# Fitting a nanobody to phosphoheptose isomerase

We began with a nanobody modeled against phosphoheptose isomerase from Chloroflexota, its three CDR loops and part of its framework resting on a patch of helices and loops.

The target: MDIRQYFATVQAVIDTVPYAAVDAVVDALMQAAQSGNTVYIFGNGGGAATATHFGCDLAKRTNVDGQPRFRVISLTDNNALMTALSNDISYDQVFAEQLEPLVRAGDVVIGISGSGNSRNVLNAITVAHDAGAVTVGFSGFDGGKLDAMVDLPVHVNHNDMAMVEDIHLMLEHAICEKLRALRLAAAEMPVVAELNA

The starting binder: DVQLVESGGGLVQAGGSLGLSCAASGTFLYYPYMGWYRQAPGKQREMVATSSSAGKTKYADSAKGRFTISRDNAKNTVYLQMNSLKPEDTAVYYCNYQTLTREGEGLAYWGQGTQVTVSS

This is the structural model for those sequences.
Amino acid sequence: MDIRQYFATVQAVIDTVPYAAVDAVVDALMQAAQSGNTVYIFGNGGGAATATHFGCDLAKRTNVDGQPRFRVISLTDNNALMTALSNDISYDQVFAEQLEPLVRAGDVVIGISGSGNSRNVLNAITVAHDAGAVTVGFSGFDGGKLDAMVDLPVHVNHNDMAMVEDIHLMLEHAICEKLRALRLAAAEMPVVAELNA
Amino acid sequence: DVQLVESGGGLVQAGGSLGLSCAASGTFLYYPYMGWYRQAPGKQREMVATSSSAGKTKYADSAKGRFTISRDNAKNTVYLQMNSLKPEDTAVYYCNYQTLTREGEGLAYWGQGTQVTVSS
């Protein structure tokens, strides 16, 4: 596949994204920021890189003066903790073990798994569900178990891991751009007394 | 649909205190501004106090030092603590919630109002 054909295929797959589900993720994130709830994000490999990047974007790019800041933790950022949990317990538990003492009802928990079947992602989503968090799943391929488990499934229906990962990163960027736009609009919103003046 | 539920109004003697509350419910619960307004008989509705989602407050001159606005973002609830009440504070008090559509357009919601009467 040449590079131009690669992007032509990505463009066609983007047209099939469940944008109503993406809008629901934007709503959940806006509500979490207002309510003081925490956002947790995690995944493996390219999904881990996207989780770190999404956390960075939520913590910084979405900041607007006078708007409540996101509380966000990417569970892929502490390499010492990742290796300790993997060595002492198992890699299957690396996200669940981090999440369990932290997660509260109303938090937003985002698992990223291209196959939808990564055991460490699924185990952490179970912890989140049991705690009463809003669960979000970014998946590819057939969606796997992840797509069926979460409250807000974001399924990229395509059988190429690189293209799925590209689109997951594009979606987190687009979500953050939308969040920033809404928060800028809120900051520019006149108080009602000033509207009547 | 957003529904605002007010409580806490009533009759109080001059110099007394009264606490108002207003809670919002609905399918989309993001409110950049919550506030309290009042309307006395024969007068226009006036701002009493507002609070941003980040906790920035603004007060009318007539309320400063006597009234305190607060909000609980987790419950989408706004409060007005009114101390050292005067007969001129007698009015219908309205809560106001300002929100955005997904397109970023501003919308305002108003409560039904609660009567506050301050006797001399």

Nothing was measured at the bench; every structure and outcome was a computed prediction. Numbering ran sequentially along each chain, without an antibody scheme.

In CDR1, Tyr30 lay against target Met30 and Gln34 and hydrogen-bonded to target Gln67, while Pro32 and Tyr33 met target Ala186, Met189 and Val191. CDR2 leaned on target Gln67 and Pro68. In CDR3, Gln98 bonded to the target backbone at Pro190 and Val192, Leu100 covered a nonpolar patch, and Arg102 formed a salt bridge with target Asp27.

Each candidate was built on the best design so far, the template, and compared with it.

## Leucine 100 to valine, arginine 102 to asparagine

Against the target, these mutations were predicted to make a far worse binder. No reliable pose emerged. Valine may have fallen short of target Ala185, Ala186 and Met189, and asparagine had no charge to offer target Asp27.

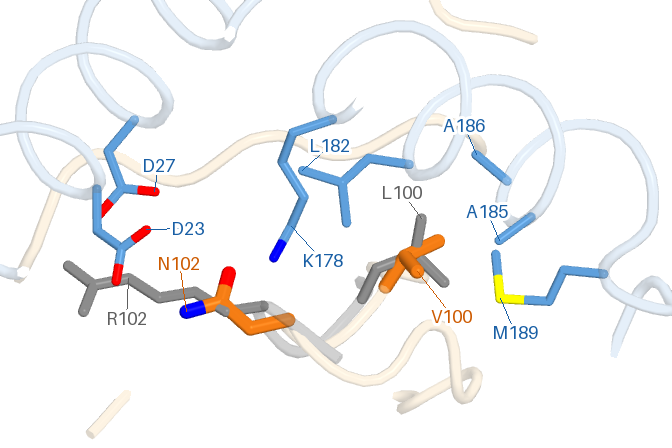
Leucine 100 to valine and arginine 102 to asparagine (old side chains gray, new orange), with target residues including Asp27 and Met189 in blue. Each close-up shows one of several predicted models, with close polar atoms joined by dashes; the text follows the consensus of the predictions, so the two can differ.

## Leucine 29 to aspartate, tyrosine 31 to tryptophan

When this pair was modeled, the complex was destabilized. The contacts with target Gln31 and Gln34 survived, but binder Gln98 lost its hydrogen bonds to the target backbone, suggesting a disturbance that spread beyond CDR1.

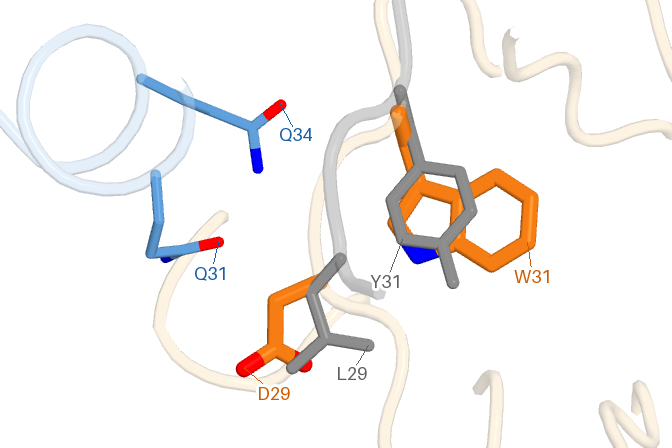
Leucine 29 to aspartate and tyrosine 31 to tryptophan, beside target Gln31 and Gln34.

## Tyrosine 31 to isoleucine, proline 32 to valine

Placed in the template, these mutations seemed favorable to predicted binding, and both were carried forward. Ile31 kept the backbone hydrogen bond to target Gln34, although binder Leu29 lost its own. Val32 reached target Met189 as well as Ala186, and binder Tyr33 gained a bond to that methionine's backbone. Removing proline may have let the loop settle closer.

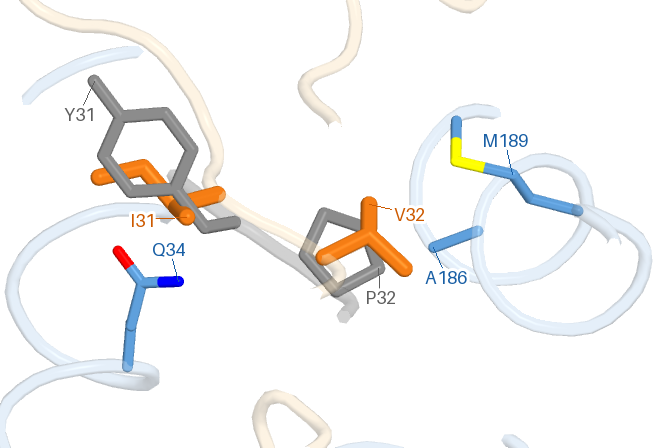
Proline 32 to valine and tyrosine 31 to isoleucine, with target Gln34, Ala186 and Met189.

## Valine 32 to proline, leucine 100 to phenylalanine

This pair made for a far worse predicted binder, with no dependable pose. Val32 and Leu100 had both rested on target Met189, so changing them together may have spoiled their shared fit.

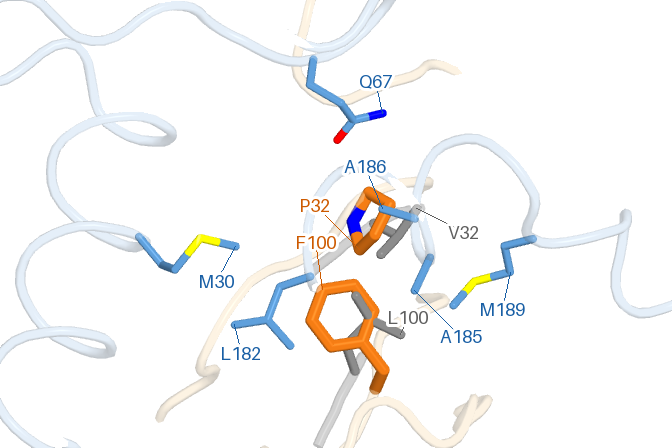
Leucine 100 to phenylalanine and valine 32 to proline, near target Leu182, Ala186 and Met189.

## Asparagine 96 to glycine, arginine 102 to valine

Modeling these mutations destabilized the complex. Gly96 gave up only a glancing contact with target Val192. Val102 touched target Asp23 and Val26 but lost the salt bridge, and binder Glu103 now sat near target Asp23. This acidic patch probably favored a positive partner.

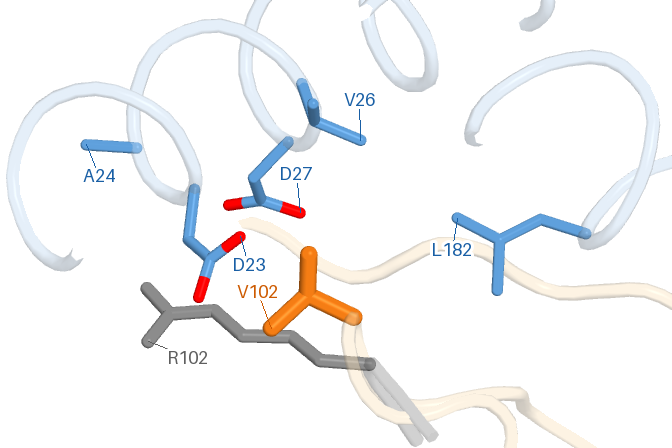
Arginine 102 to valine, with target Asp23, Val26 and Asp27.

## Asparagine 96 to aspartate, leucine 100 to phenylalanine

In the template, this pair appeared highly unfavorable to predicted binding. The candidate could not be placed with confidence. A charge near target Val192, a bulky ring near target Leu182 and Met189, or both might have been responsible.

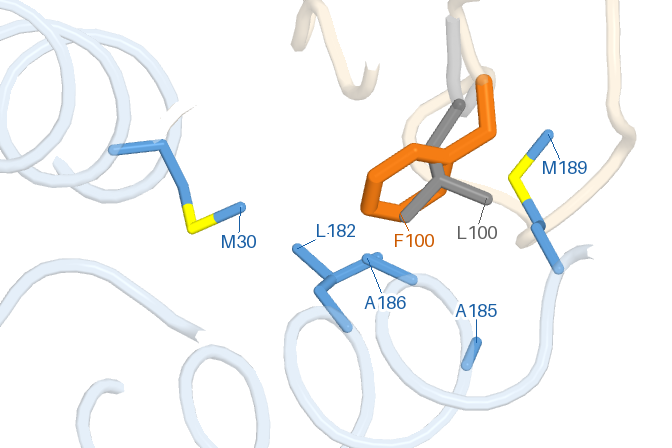
Leucine 100 to phenylalanine, with target Leu182, Ala185 and Met189.

## Tyrosine 30 to tryptophan, tyrosine 33 to arginine

Against the target, these mutations made for a worse predicted binder. Trp30 reached target Leu182 but, lacking tyrosine's hydroxyl, lost the bond to target Gln67. Arg33 added a bond to the backbone of target Pro190 but stopped packing against target Met189. The gains apparently did not cover the losses.

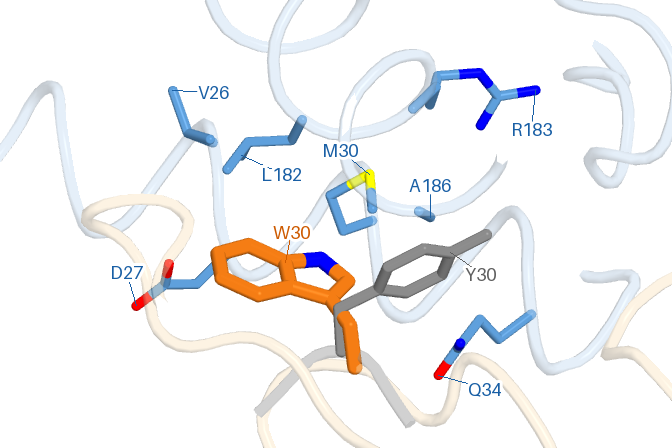
Tyrosine 30 to tryptophan, among target Met30, Gln34 and Leu182.

## Phenylalanine 28 to lysine, valine 32 to phenylalanine

When this pair was modeled, the complex was greatly destabilized, leaving no trustworthy pose. Phe28 had rested on target Asp27, a plausible partner for lysine. Phe32 may have crowded target Ala186 and Met189, though neither mutation was tested alone.

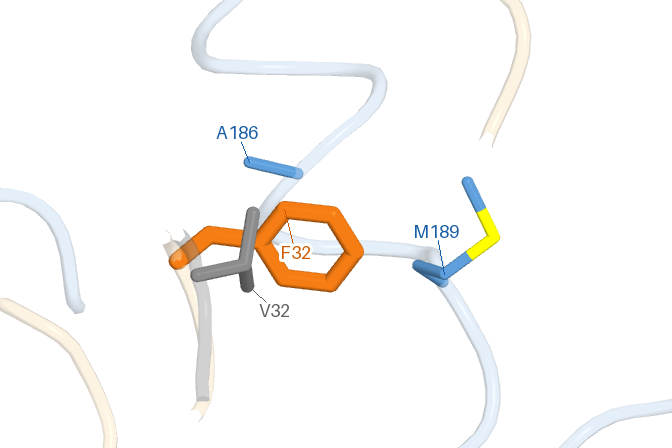
Valine 32 to phenylalanine, beside target Ala186 and Met189.

## Serine 53 to leucine, leucine 100 to phenylalanine

These mutations seemed unfavorable to predicted binding. Leu53 added contact with target Gln34, and Phe100 found room on target Leu182, Ala186 and Met189. However, binder Tyr30 traded its bond to target Gln67 for one to target Asp27, and binder Tyr33 lost its bond to target Met189. The added bulk may have displaced CDR1.

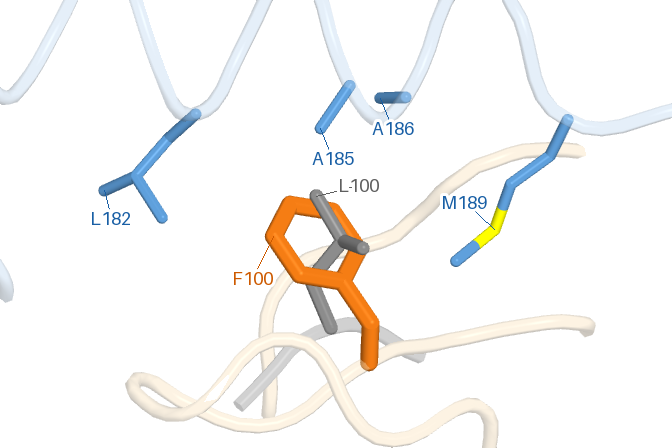
Leucine 100 to phenylalanine, against target Leu182, Ala186 and Met189.

## Tyrosine 30 to glutamine, glutamate 103 to tryptophan

This pair was predicted to make a much poorer binder, and no clear pose formed. Glu103 had only grazed target Lys178, whereas Tyr30 had covered target Met30, Gln34 and Ala186. Losing that ring was a likely cause, although the large Trp103 could also have interfered.

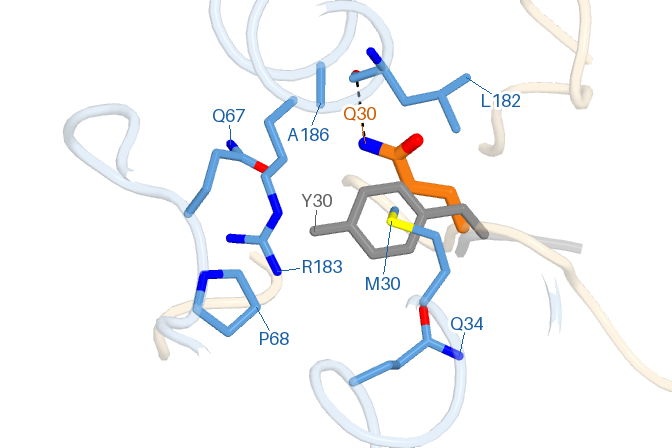
Tyrosine 30 to glutamine, with target Met30, Gln34 and Gln67.

## Isoleucine 31 to leucine, valine 32 to threonine

With these mutations, the modeled complex was strongly destabilized. Both positions kept their contacts, but binder Tyr33 lost its bond to target Met189, and binder Gln98 left target Val191. Threonine's hydroxyl may have suited the nonpolar surface poorly, though the contacts hardly explained so large a drop.

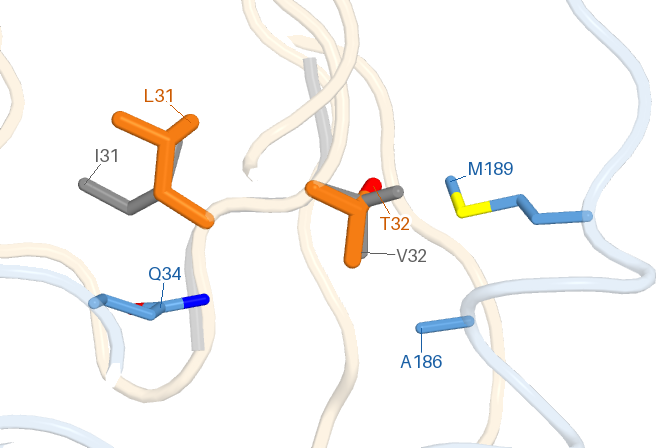
Valine 32 to threonine and isoleucine 31 to leucine, with target Gln34, Ala186 and Met189.

## Glutamate 103 to aspartate, alanine 108 to serine

This pair appeared favorable to predicted binding and joined the template. Like their predecessors, Asp103 only brushed target Lys178 and Ser108 only brushed target Val192, so the contacts left the gain unexplained.

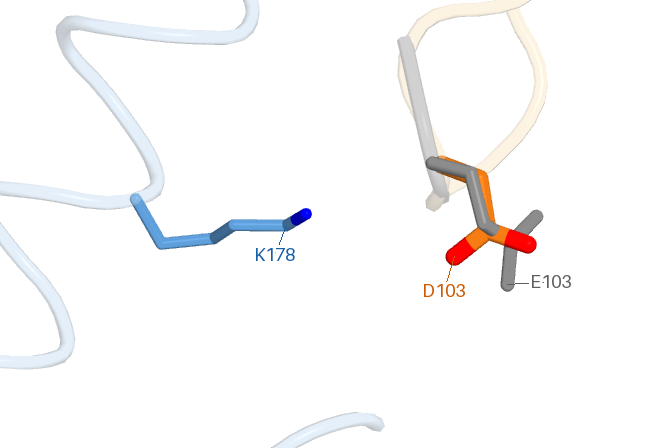
Glutamate 103 to aspartate, near target Lys178.

## Valine 32 to glycine, serine 108 to alanine

Against the target, these mutations made for a far worse predicted binder, without a reliable pose. Earlier templates had tolerated Ala108, so suspicion fell on Gly32, which offered no side chain to target Ala186 and Met189.

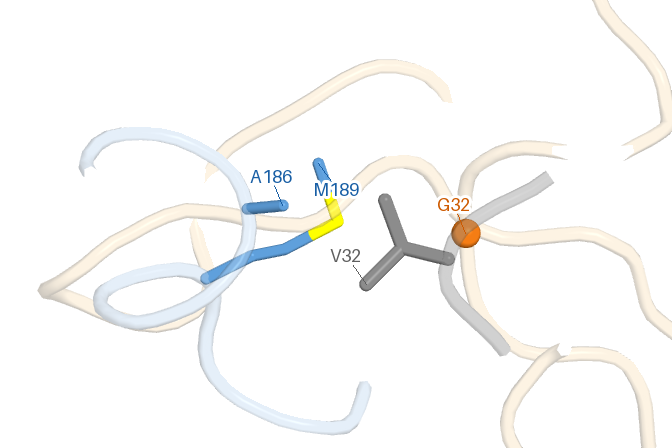
Valine 32 to glycine, laid onto the template's pose beside target Ala186 and Met189.

## Alanine 54 to glycine, glycine 106 to proline

When this pair was modeled, the complex was stabilized, and the candidate became the template. Gly54 exchanged packing against target Gln67 for a backbone-to-backbone hydrogen bond with target Gly66. Pro106 settled onto target Met189, which glycine had scarcely reached. Flexibility in CDR2 and stiffness in CDR3 may each have helped.

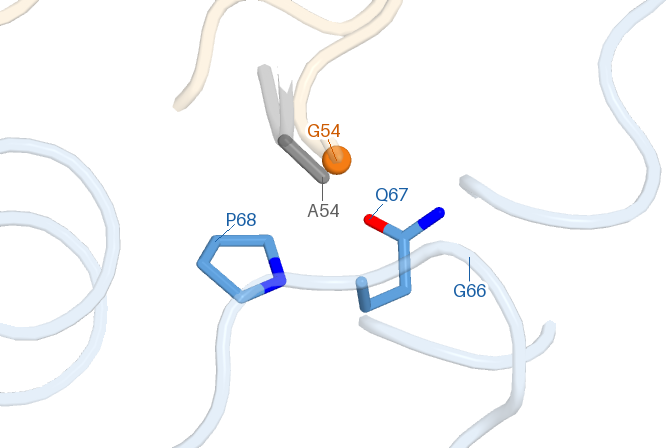
Alanine 54 to glycine, beside target Gly66, Gln67 and Pro68.

## Isoleucine 31 to valine, tyrosine 33 to arginine

In the new template, these mutations seemed unfavorable to predicted binding. Val31 kept its backbone bond to target Gln34. Arg33 again gained a bond to target Pro190 while giving up packing against target Met189, which perhaps preferred a ring. Binder Lys58 also lost a salt bridge with target Glu194.

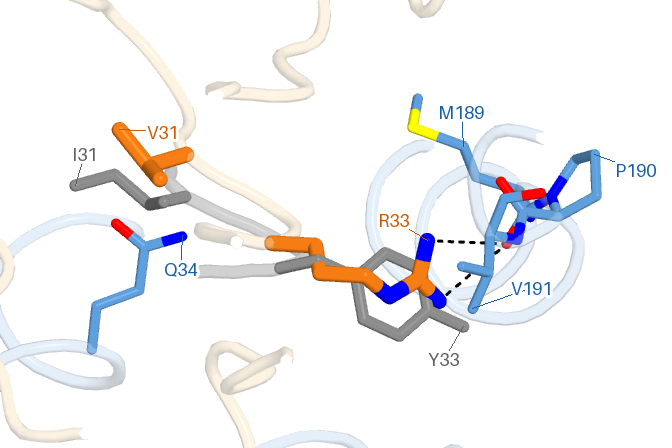
Tyrosine 33 to arginine and isoleucine 31 to valine, with target Gln34, Met189 and Pro190.

## Serine 53 to alanine, asparagine 96 to leucine

This pair made for an essentially unchanged predicted binder and was not kept. Ala53 swapped a hydrogen bond to target Gln67 for contact with target Pro68. Leu96 pressed against target Val192, while binder Tyr33 lost packing against target Met189. These exchanges may have canceled out.

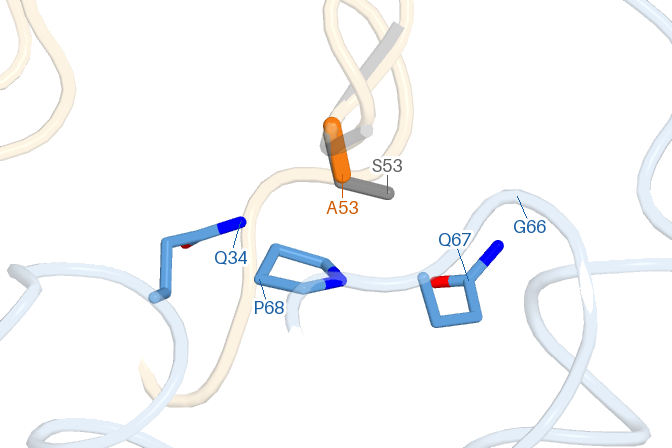
Serine 53 to alanine, near target Gln67 and Pro68.

## Phenylalanine 28 to leucine, tyrosine 30 to phenylalanine

When these mutations were modeled, the complex was destabilized. Leu28 lost the backbone bond to target Gln31. Phe30 left target Gln34 and Gln67 and shifted toward target Asp27 and Leu182, suggesting that the hydroxyl had helped position the ring.

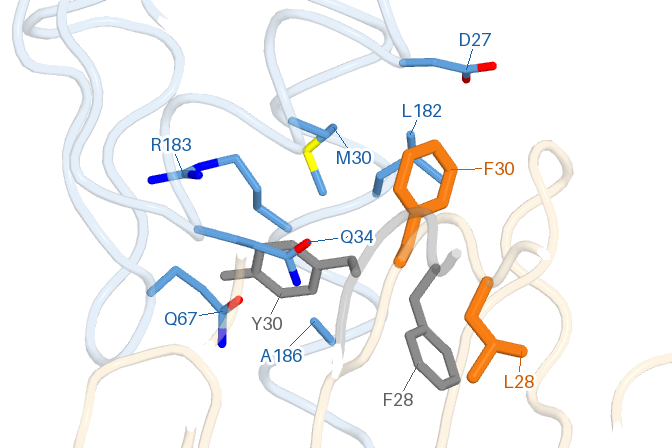
Tyrosine 30 to phenylalanine and phenylalanine 28 to leucine, with target Asp27, Met30 and Gln67.

## Serine 53 to glycine, aspartate 103 to leucine

Placed in the template, this pair seemed unfavorable to predicted binding. Gly53 lost the bond to target Gln67, and neighboring Gly54 lost its bond to target Gly66, perhaps because consecutive glycines left the loop too loose. Leu103 merely skimmed target Lys178 and Leu182.

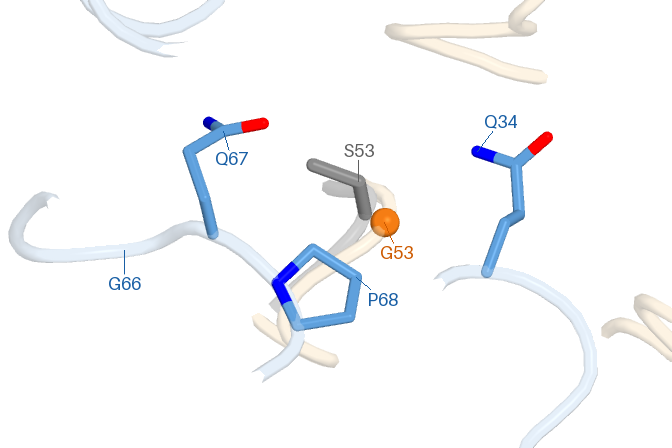
Serine 53 to glycine, beside target Gly66, Gln67 and Pro68.

## The best design

The best design combined tyrosine 31 to isoleucine, proline 32 to valine, alanine 54 to glycine, glutamate 103 to aspartate, glycine 106 to proline and alanine 108 to serine. It was predicted to bind far better than the start, with a confidently modeled interface.

Its sequence: DVQLVESGGGLVQAGGSLGLSCAASGTFLYIVYMGWYRQAPGKQREMVATSSSGGKTKYADSAKGRFTISRDNAKNTVYLQMNSLKPEDTAVYYCNYQTLTRDGEPLSYWGQGTQVTVSS

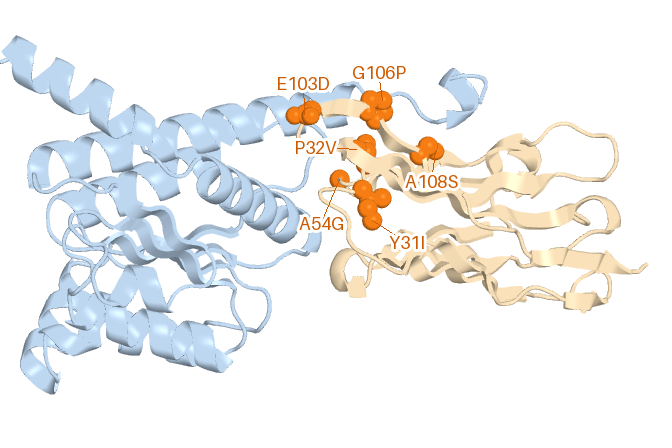
The final complex, with the target pale blue, the binder pale orange and side chains changed from the start as orange spheres.

## What this target wanted

Because mutations came in pairs, the lessons about single positions remained inferences. On the target's nonpolar stretch from Leu182 to Val192, the predictions favored closely fitted binder side chains: a compact valine at 32, tyrosine at 33, leucine at 100 and proline at 106. Candidates with glycine, threonine or phenylalanine at 32, arginine at 33, or valine or phenylalanine at 100 all fared worse.

Around that stretch, the predictions favored well-placed polar groups. Binder Tyr30 supplied both a ring and a hydroxyl, and every candidate replacing it lost ground. Binder Ile31, Gly54 and Gln98 made hydrogen bonds involving backbone atoms, while binder Arg102 and Lys58 answered target Asp27 and Glu194. The predictions argued against removing the positive charge at 102, and against adding bulk or flexibility at the expense of those hydrogen bonds.